Biochemist: The target is a DUF5666 domain-containing protein from Marinobacter.

Target sequence: MKTDVSESTTMEKGVPGGVHTRTERLEATVRTINYDARTVTLADDDGNMKTITVGPDAVNFNQVEVGDRVTVVYIEETVVYLKAIGETSTDGAAGMAAAAPEGQKPRGFAGGTAQVTAVVKSVNLEHHTATLEFPNGDVRQVPVRDDVKLSNDQVGREVVIQITAAVALSVDKAE

Starting minibinder sequence: LVYVVSFRKGEEQEKKAKEFEKEKKKVFPWLSDDDDDDEDWRLPERVLLIIKNPEEVIEEYYPFL

This is the structural model for those sequences.
């Protein structure tokens, strides 16, 4: 199946970090359904086909009909910034899900967010890199954007990484 | 209906992620099929991965310092 992908990155010149956004959109038409096997064959507008098995927790599978339009939309946003000296923050994650009531065509949403804080362990001025230690103990050397000035004063500073993502699915009757 | 689940890092986070996964399966059961070779149908699992183990997904795309 083919998806439409859009990506963008926003950052301020010389300012560490930025915002990265990725979106994906899939549209397909229901070609065939086997209600007993709980399978559905989808075709995109280019004629690519995929057959999926629908799990028993899909209480609205019986509402799906041949010719229905399936839309899946995904967004993901990553925010990275250097934490201000003295700023407090708390790592964590949260999630949310919602679905259409029983008796309607399938429609739903699942989303979540997480925050990870890494510590700058060292900087390499010659190679323009920084070494980060993540909460799970991983240590990684990462390239630093060319327009960001590195200095040894940044050792001990914290990098906050926030990831938010959501996926939505809808099944609509053909027009 | 909407339901918000908040996680803490650690063992409690893993319990909450399993609870979210159960709710996600109720919402998107056709995206939780048996084979993971098709990236188009794994997007709900990526949302779960972000909540459950965000370090696995952050490595490739963040500008830094």

Structural biologist: All the structures and binding outcomes we discuss are computed predictions, not measurements.

Biochemist: Does Y3F/V5I/I58A make the binder stick better to the target?

Structural biologist: Yes, predicted binding improves, and this becomes the parent sequence. In the binder's strand, Phe3 and Ile5 keep the backbone hydrogen bonds to target Ala97 and Gly95, and Ile5 now also rests against Gly95. In the third helix, Ala58 still meets target Val116 and Ile161 but no longer reaches Phe134. Binder Lys9 gains a backbone bond to target Asp91, so longer strand pairing may explain the gain.

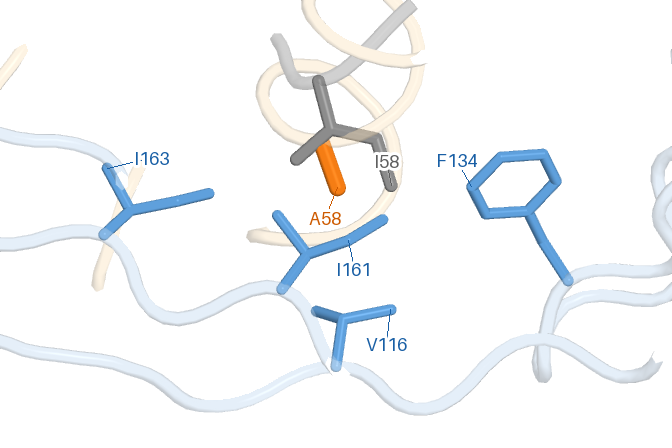
I58A beside target Val116, Phe134 and Ile161, with the old side chain gray, the new one orange and target residues blue. The close-ups each come from a single predicted structure, whose polar contacts are dashed; the discussion ignores those that don't recur across predictions.

Biochemist: Does P29G/W30L weaken binding?

Structural biologist: Yes, in the prediction it does, so the parent sequence stays. In the binder's loop, Gly29 keeps proline's backbone bond to target Gly55 but loses its contacts with Val54 and Ala58. Leu30 touches target Val54, whereas tryptophan reaches Ile52 and Leu169. The smaller side chains probably cover this hydrophobic patch less well.

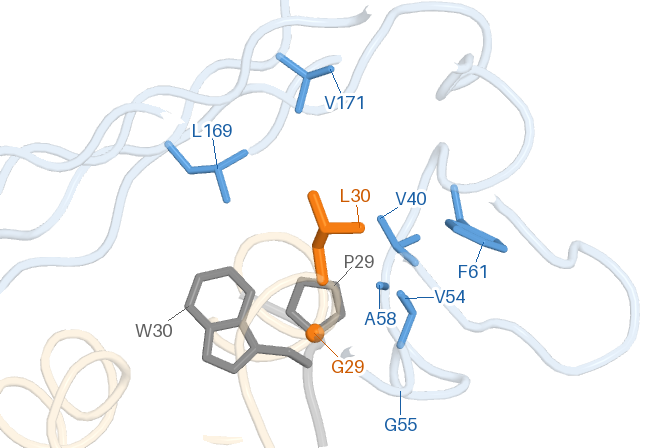
P29G/W30L near target Val54, Gly55 and Leu169, with the old binder laid onto the new pose.

Biochemist: Does V2I/F20Y/F64I raise, lower or preserve binding?

Structural biologist: It lowers predicted binding sharply, leaving no reliable placement for the binder. In the parent sequence, Val2 touches target Met96, Phe20 covers target Gly95 and Met96, and Phe64 lies against target Thr9 and His20. Tyrosine's hydroxyl may be hard to bury at position 20, but this step cannot separate the substitutions.

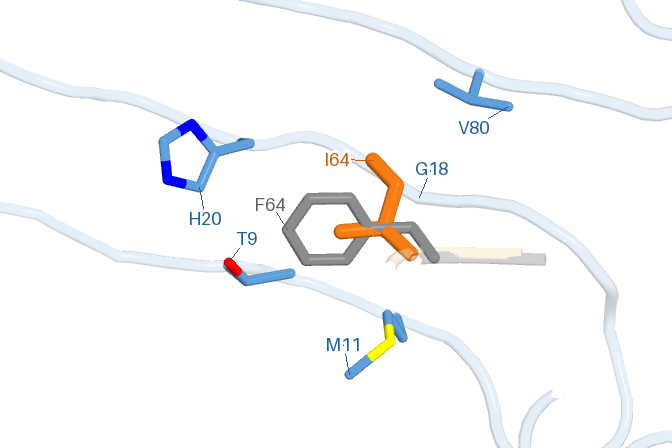
F64I among target Thr9, Met11, His20 and Val80.

Biochemist: With L1K/I5L/F28R, is binding tightened or loosened?

Structural biologist: Greatly loosened, by the look of the prediction, and no trustworthy complex emerges. In the parent sequence, Leu1 only grazes the target, Ile5 pairs with target Gly95, and Phe28 nestles among target Phe109, Ala110, Val167, Ala168 and Leu169. A charged arginine in that nonpolar site is my main suspect, though leucine also favors strands less than isoleucine does.

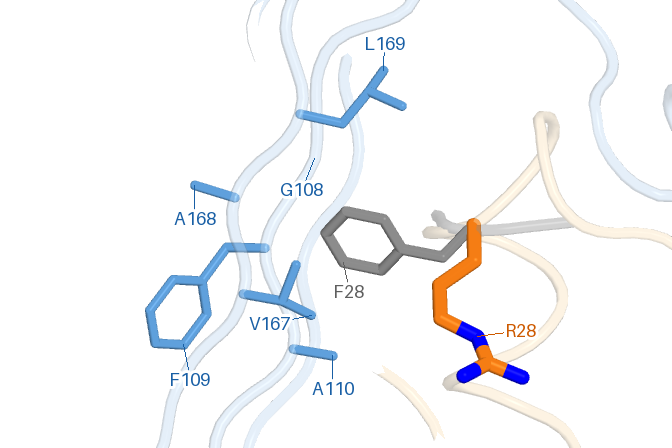
F28R beside target Phe109, Ala110, Val167 and Leu169.

Biochemist: Does P29G/Y62L/F64L improve the binder's hold?

Structural biologist: Yes, modelled binding improves, and all three substitutions are carried forward. Leu62 keeps tyrosine's contact with target Val142 and adds Phe134. Leu64 trades target Thr9 and His20 for Met11, Gly17 and Val80, while retaining the hydrogen bonds to Gly17 and Arg145. Those greasier neighbors plausibly suit leucine. Gly29 still bonds to target Gly55, and its presence here suggests that W30L is the likelier problem in the earlier pair.

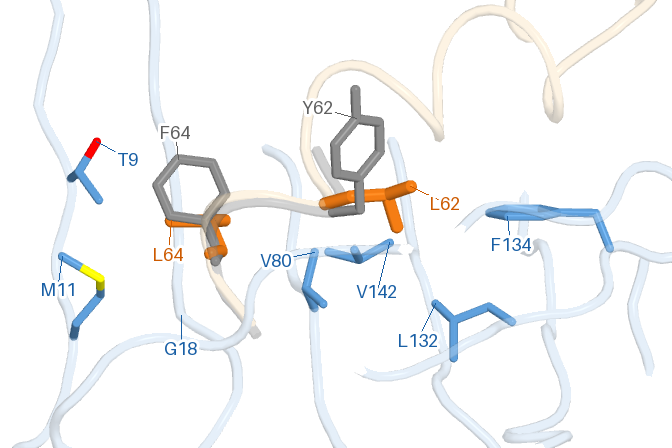
Y62L/F64L with target Met11, Val80, Phe134 and Val142.

Biochemist: Is binding weakened by F20Y/L64F/L65N?

Structural biologist: Yes, the predicted loss is large, with no dependable binding arrangement. The step reverses the leucine substitution at 64 and puts polar asparagine where binder Leu65 meets target Val80 and Val159. Phe64 is compatible with binding in earlier models, so suspicion falls more on Asn65 and on Tyr20, which again accompanies a collapse.

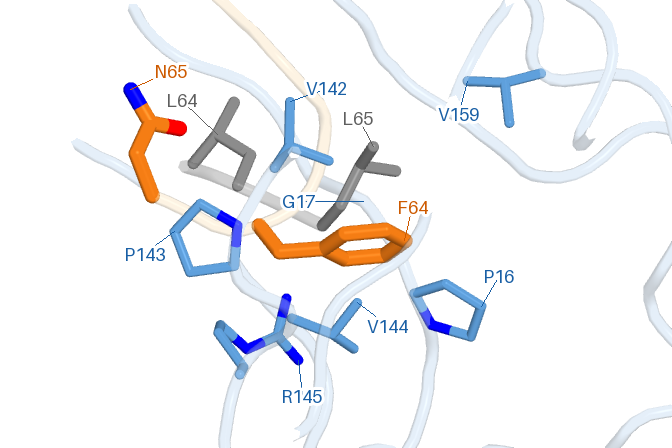
L64F/L65N near target Gly17, Arg145 and Val159.

Biochemist: What does R8P/E55Q/L64Y do: raise binding, lower it or preserve it?

Structural biologist: It lowers computed binding greatly. Pro8 loses arginine's contact with target Thr90, and binder Phe3 and Ile5 lose their backbone bonds to the target. Proline lacks an amide hydrogen and may disrupt the strand. Gln55 hydrogen-bonds to target Asn136 and touches Phe134 but leaves Val116 and Pro135, while Tyr64 exchanges target Met11 and Val80 for Thr9 and loses the Arg145 bond.

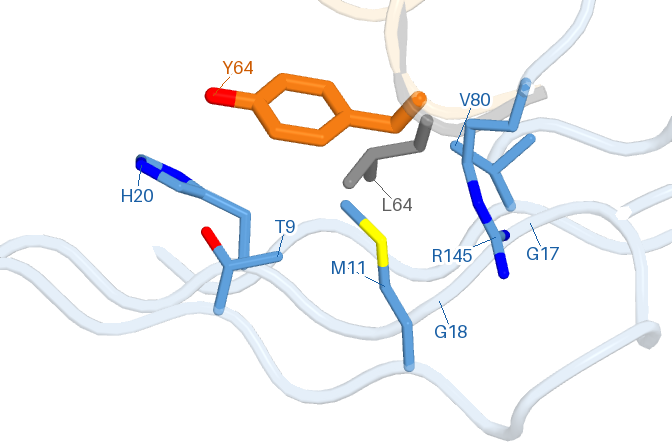
L64Y among target Thr9, Met11, Gly17 and Val80.

Biochemist: Does L1Q/D40M tighten or loosen binding?

Structural biologist: It tightens it in the prediction, and this becomes the parent sequence. Position 1 only brushes the target either way. In the binder's second helix, Asp40 hydrogen-bonds to target Met1 and touches Leu26; Met40 gives up Met1 and lies among target Thr3, Arg25, Leu26 and Val72. I infer that a long, uncharged side chain fills this site better, although neither substitution is tested alone.

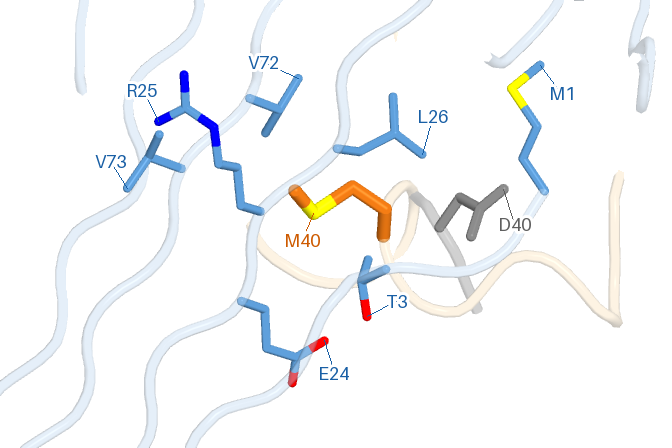
D40M beside target Met1, Thr3, Leu26 and Val72.

Biochemist: Does the binder stick better with K24L/L31G/E39P?

Structural biologist: No, predicted binding stays roughly where it is, and the parent sequence is kept. Leu24 touches target Ala110 as lysine does. Gly31 skims target Thr53, replacing a leucine with no steady partner. Pro39 meets target Thr3 and Leu26, whereas glutamate only grazes Met1. Binder Val2 and Val4 lose target Met96, however, so gains and losses may cancel.

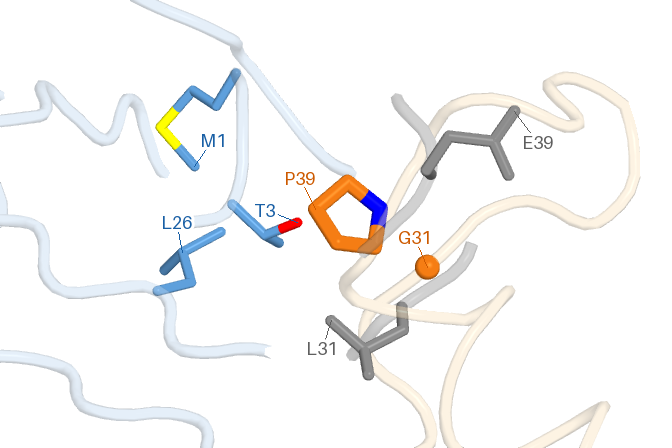
L31G/E39P with target Met1, Thr3 and Leu26, the old binder laid onto the new pose.

Biochemist: Does V4I/S6E weaken binding?

Structural biologist: Yes, it is predicted to. Ile4 still touches target Met96, and Glu6 still touches target Ala94. Binder Arg46 even loses an unfavorable approach to target Arg22, so the contacts don't explain the decline.

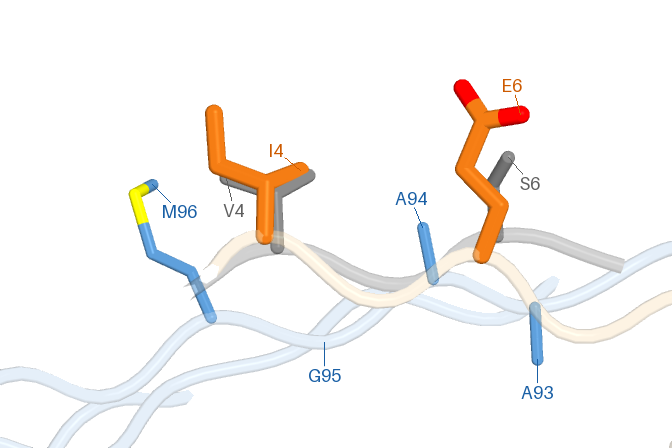
V4I/S6E along target Ala93, Ala94, Gly95 and Met96.

Biochemist: Is binding raised, lowered or preserved by F20L/E55A?

Structural biologist: Lowered, and by a lot in the model. Leu20 stays on target Gly95 and Met96 but swaps Ala110 for Ala97. Ala55 loses glutamate's hydrogen bonds to target Asn136 and hardly reaches Val116. Losing either the flat aromatic ring or the polar anchor could account for this.

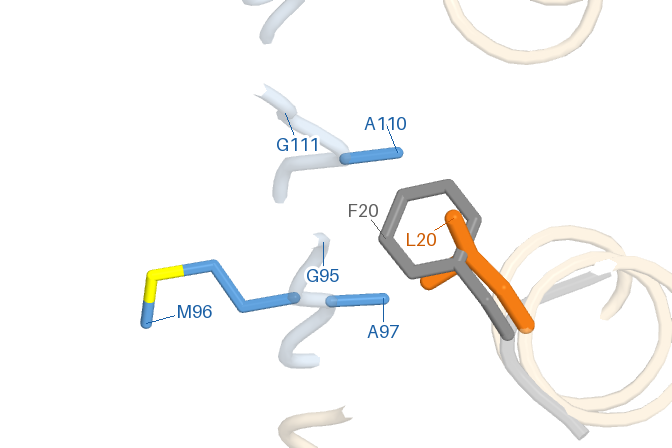
F20L over target Gly95, Met96, Ala97 and Ala110.

Biochemist: With K9Y/A58L/L65R, is binding tighter or looser?

Structural biologist: Looser, according to the prediction. Tyr9 keeps the backbone bond to target Asp91, and Leu58 leaves target Val116 while adding Phe134 and Ile163. Arg65 retains target Val159 but loses Val80 and the backbone bond to Arg145, and binder Leu64 loses its packing too. A charge may unsettle this hydrophobic end of the binder.

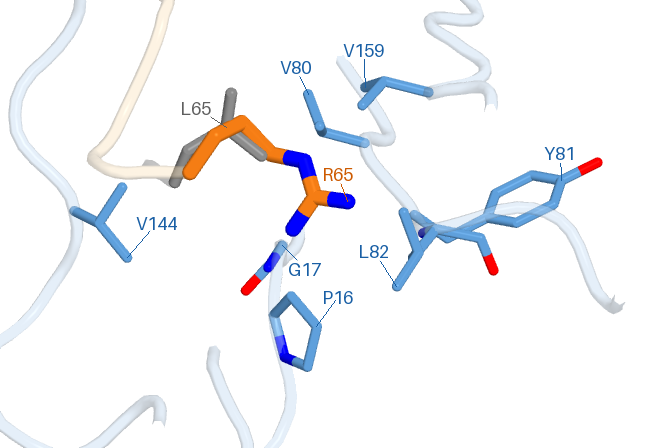
L65R near target Pro16, Val80 and Val159.

Biochemist: Does K26M/F28W/L64D give a better grip on the target?

Structural biologist: No, expected binding is far worse. Met26 loses lysine's backbone bond to target Val59 and meets Ala99 and Pro106 instead. Of phenylalanine's target partners, Trp28 keeps only Ala110, suggesting that it is too bulky. Asp64 abandons target Met11, Gly17 and Val80 for Pro143, consistent with a charge avoiding nonpolar surroundings.

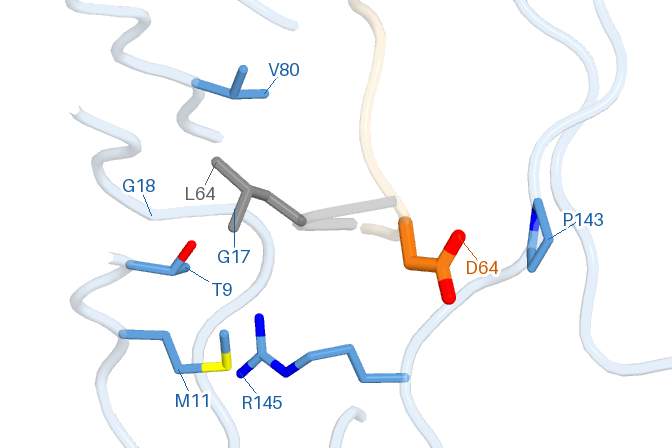
L64D with target Met11, Gly17, Val80 and Pro143.

Biochemist: Does binding weaken with K9D/L43D/L65M?

Structural biologist: Yes, in the model it does. Asp9 loses lysine's backbone bond to target Asp91, and Asp43 puts a negative charge beside target Glu24, where leucine simply makes contact. Repulsion could contribute at both sites. Met65 preserves leucine's contacts with target Val80, Val159 and Arg145, making it a less likely cause.

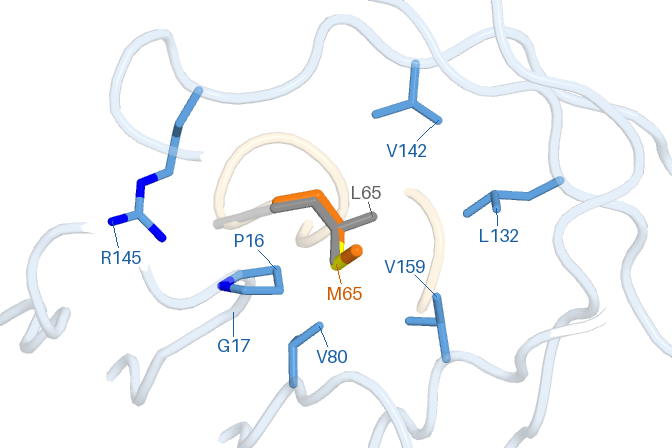
L65M beside target Val80, Arg145 and Val159.

Biochemist: Would F7I/L43A raise, lower or preserve binding?

Structural biologist: It lowers predicted binding. Ile7 keeps the backbone bond to target Ala93 but loses phenylalanine's packing there, and binder Ser6, Arg8 and Lys9 lose contacts as well. Ala43 stays on target Tyr74 while trading Glu24 for Val167. The strand may be fraying, though the smaller helix side chain could also matter.

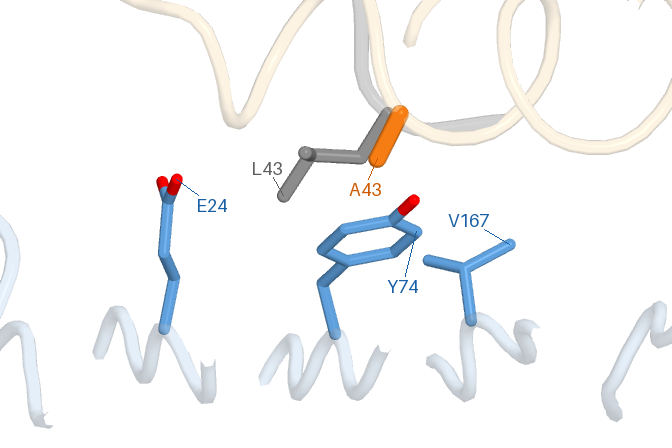
L43A among target Glu24, Tyr74 and Val167.

Biochemist: Is binding tightened or loosened by Q1Y/V47Y?

Structural biologist: Greatly loosened, as modelled, despite new hydrogen bonds from Tyr1 to target Ala99 and from Tyr47 to target Gly111 and Gly112. Tyr47 loses valine's contacts with target Tyr74, Ala166 and Val167, and binder Lys9, Phe20 and Leu43 lose contacts elsewhere. The large ring probably keeps the second helix from seating closely.

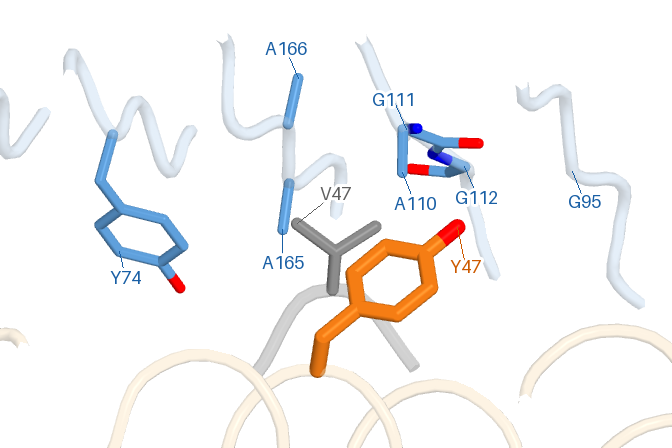
V47Y near target Tyr74, Gly111, Gly112 and Ala165.

Biochemist: Does F28L/I50R/L65K make the binder stick better?

Structural biologist: No, computed binding is much worse, and the binder has no convincing position. The step removes the aromatic ring beside target Phe109 and Leu169, and introduces charges where binder Ile50 meets target Ile163 and binder Leu65 meets target Val80 and Val159. Any of these could cost hydrophobic packing.

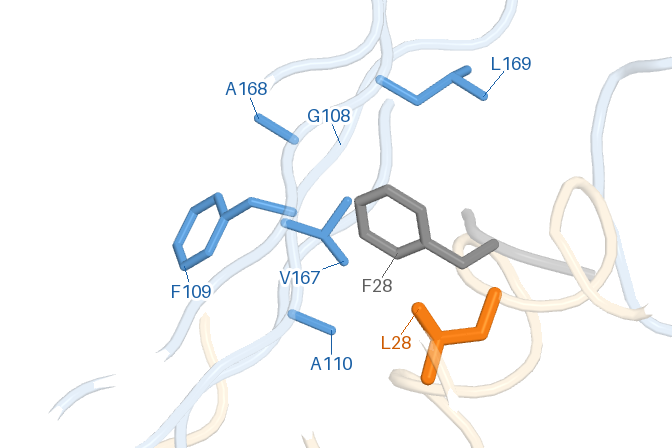
F28L beside target Phe109, Ala110, Val167 and Leu169.

Biochemist: Which design comes out best overall?

Structural biologist: The one carrying L1Q/Y3F/V5I/P29G/D40M/I58A/Y62L/F64L. It is predicted to bind far better than the starting design, with a confidently modelled interface.

Final sequence: QVFVISFRKGEEQEKKAKEFEKEKKKVFGWLSDDDDDDEMWRLPERVLLIIKNPEEVAEEYLPLL

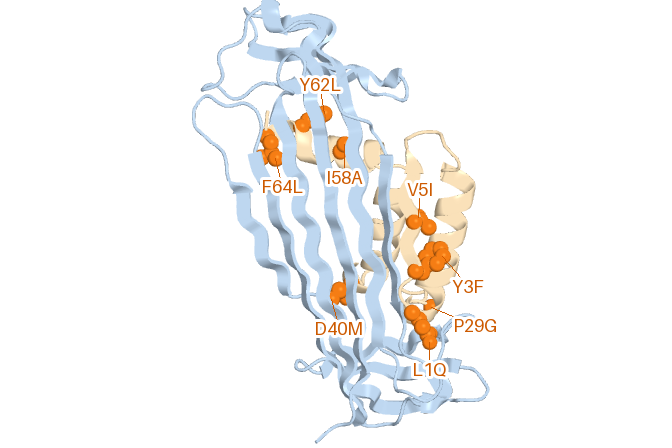
The whole final complex, with the target pale blue, the binder pale orange and side chains that differ from the start as orange spheres.

Biochemist: What does this target want from a binder?

Structural biologist: The predictions favor a strand, roughly binder residues 3 to 9, paired with the target's backbone from Asp91 to Ala97, supported by well-sized hydrophobic side chains. On the binder, that means phenylalanine at 20 and 28, tryptophan at 30, methionine at 40, compact valine at 47, isoleucine at 50 and leucine at 43, 62, 64 and 65. Alanine suffices at 58, and Glu55 supplies hydrogen bonds to target Asn136.

They disfavor proline in the strand, acidic residues beside target Glu24 or Asp91, extra bulk at binder positions 28 and 47, and charged or polar replacements at 20, 28, 50, 64 and 65. Because every step combines substitutions, each preference is an inference. Across the steps, new hydrogen bonds do not appear to make up for lost hydrophobic fit.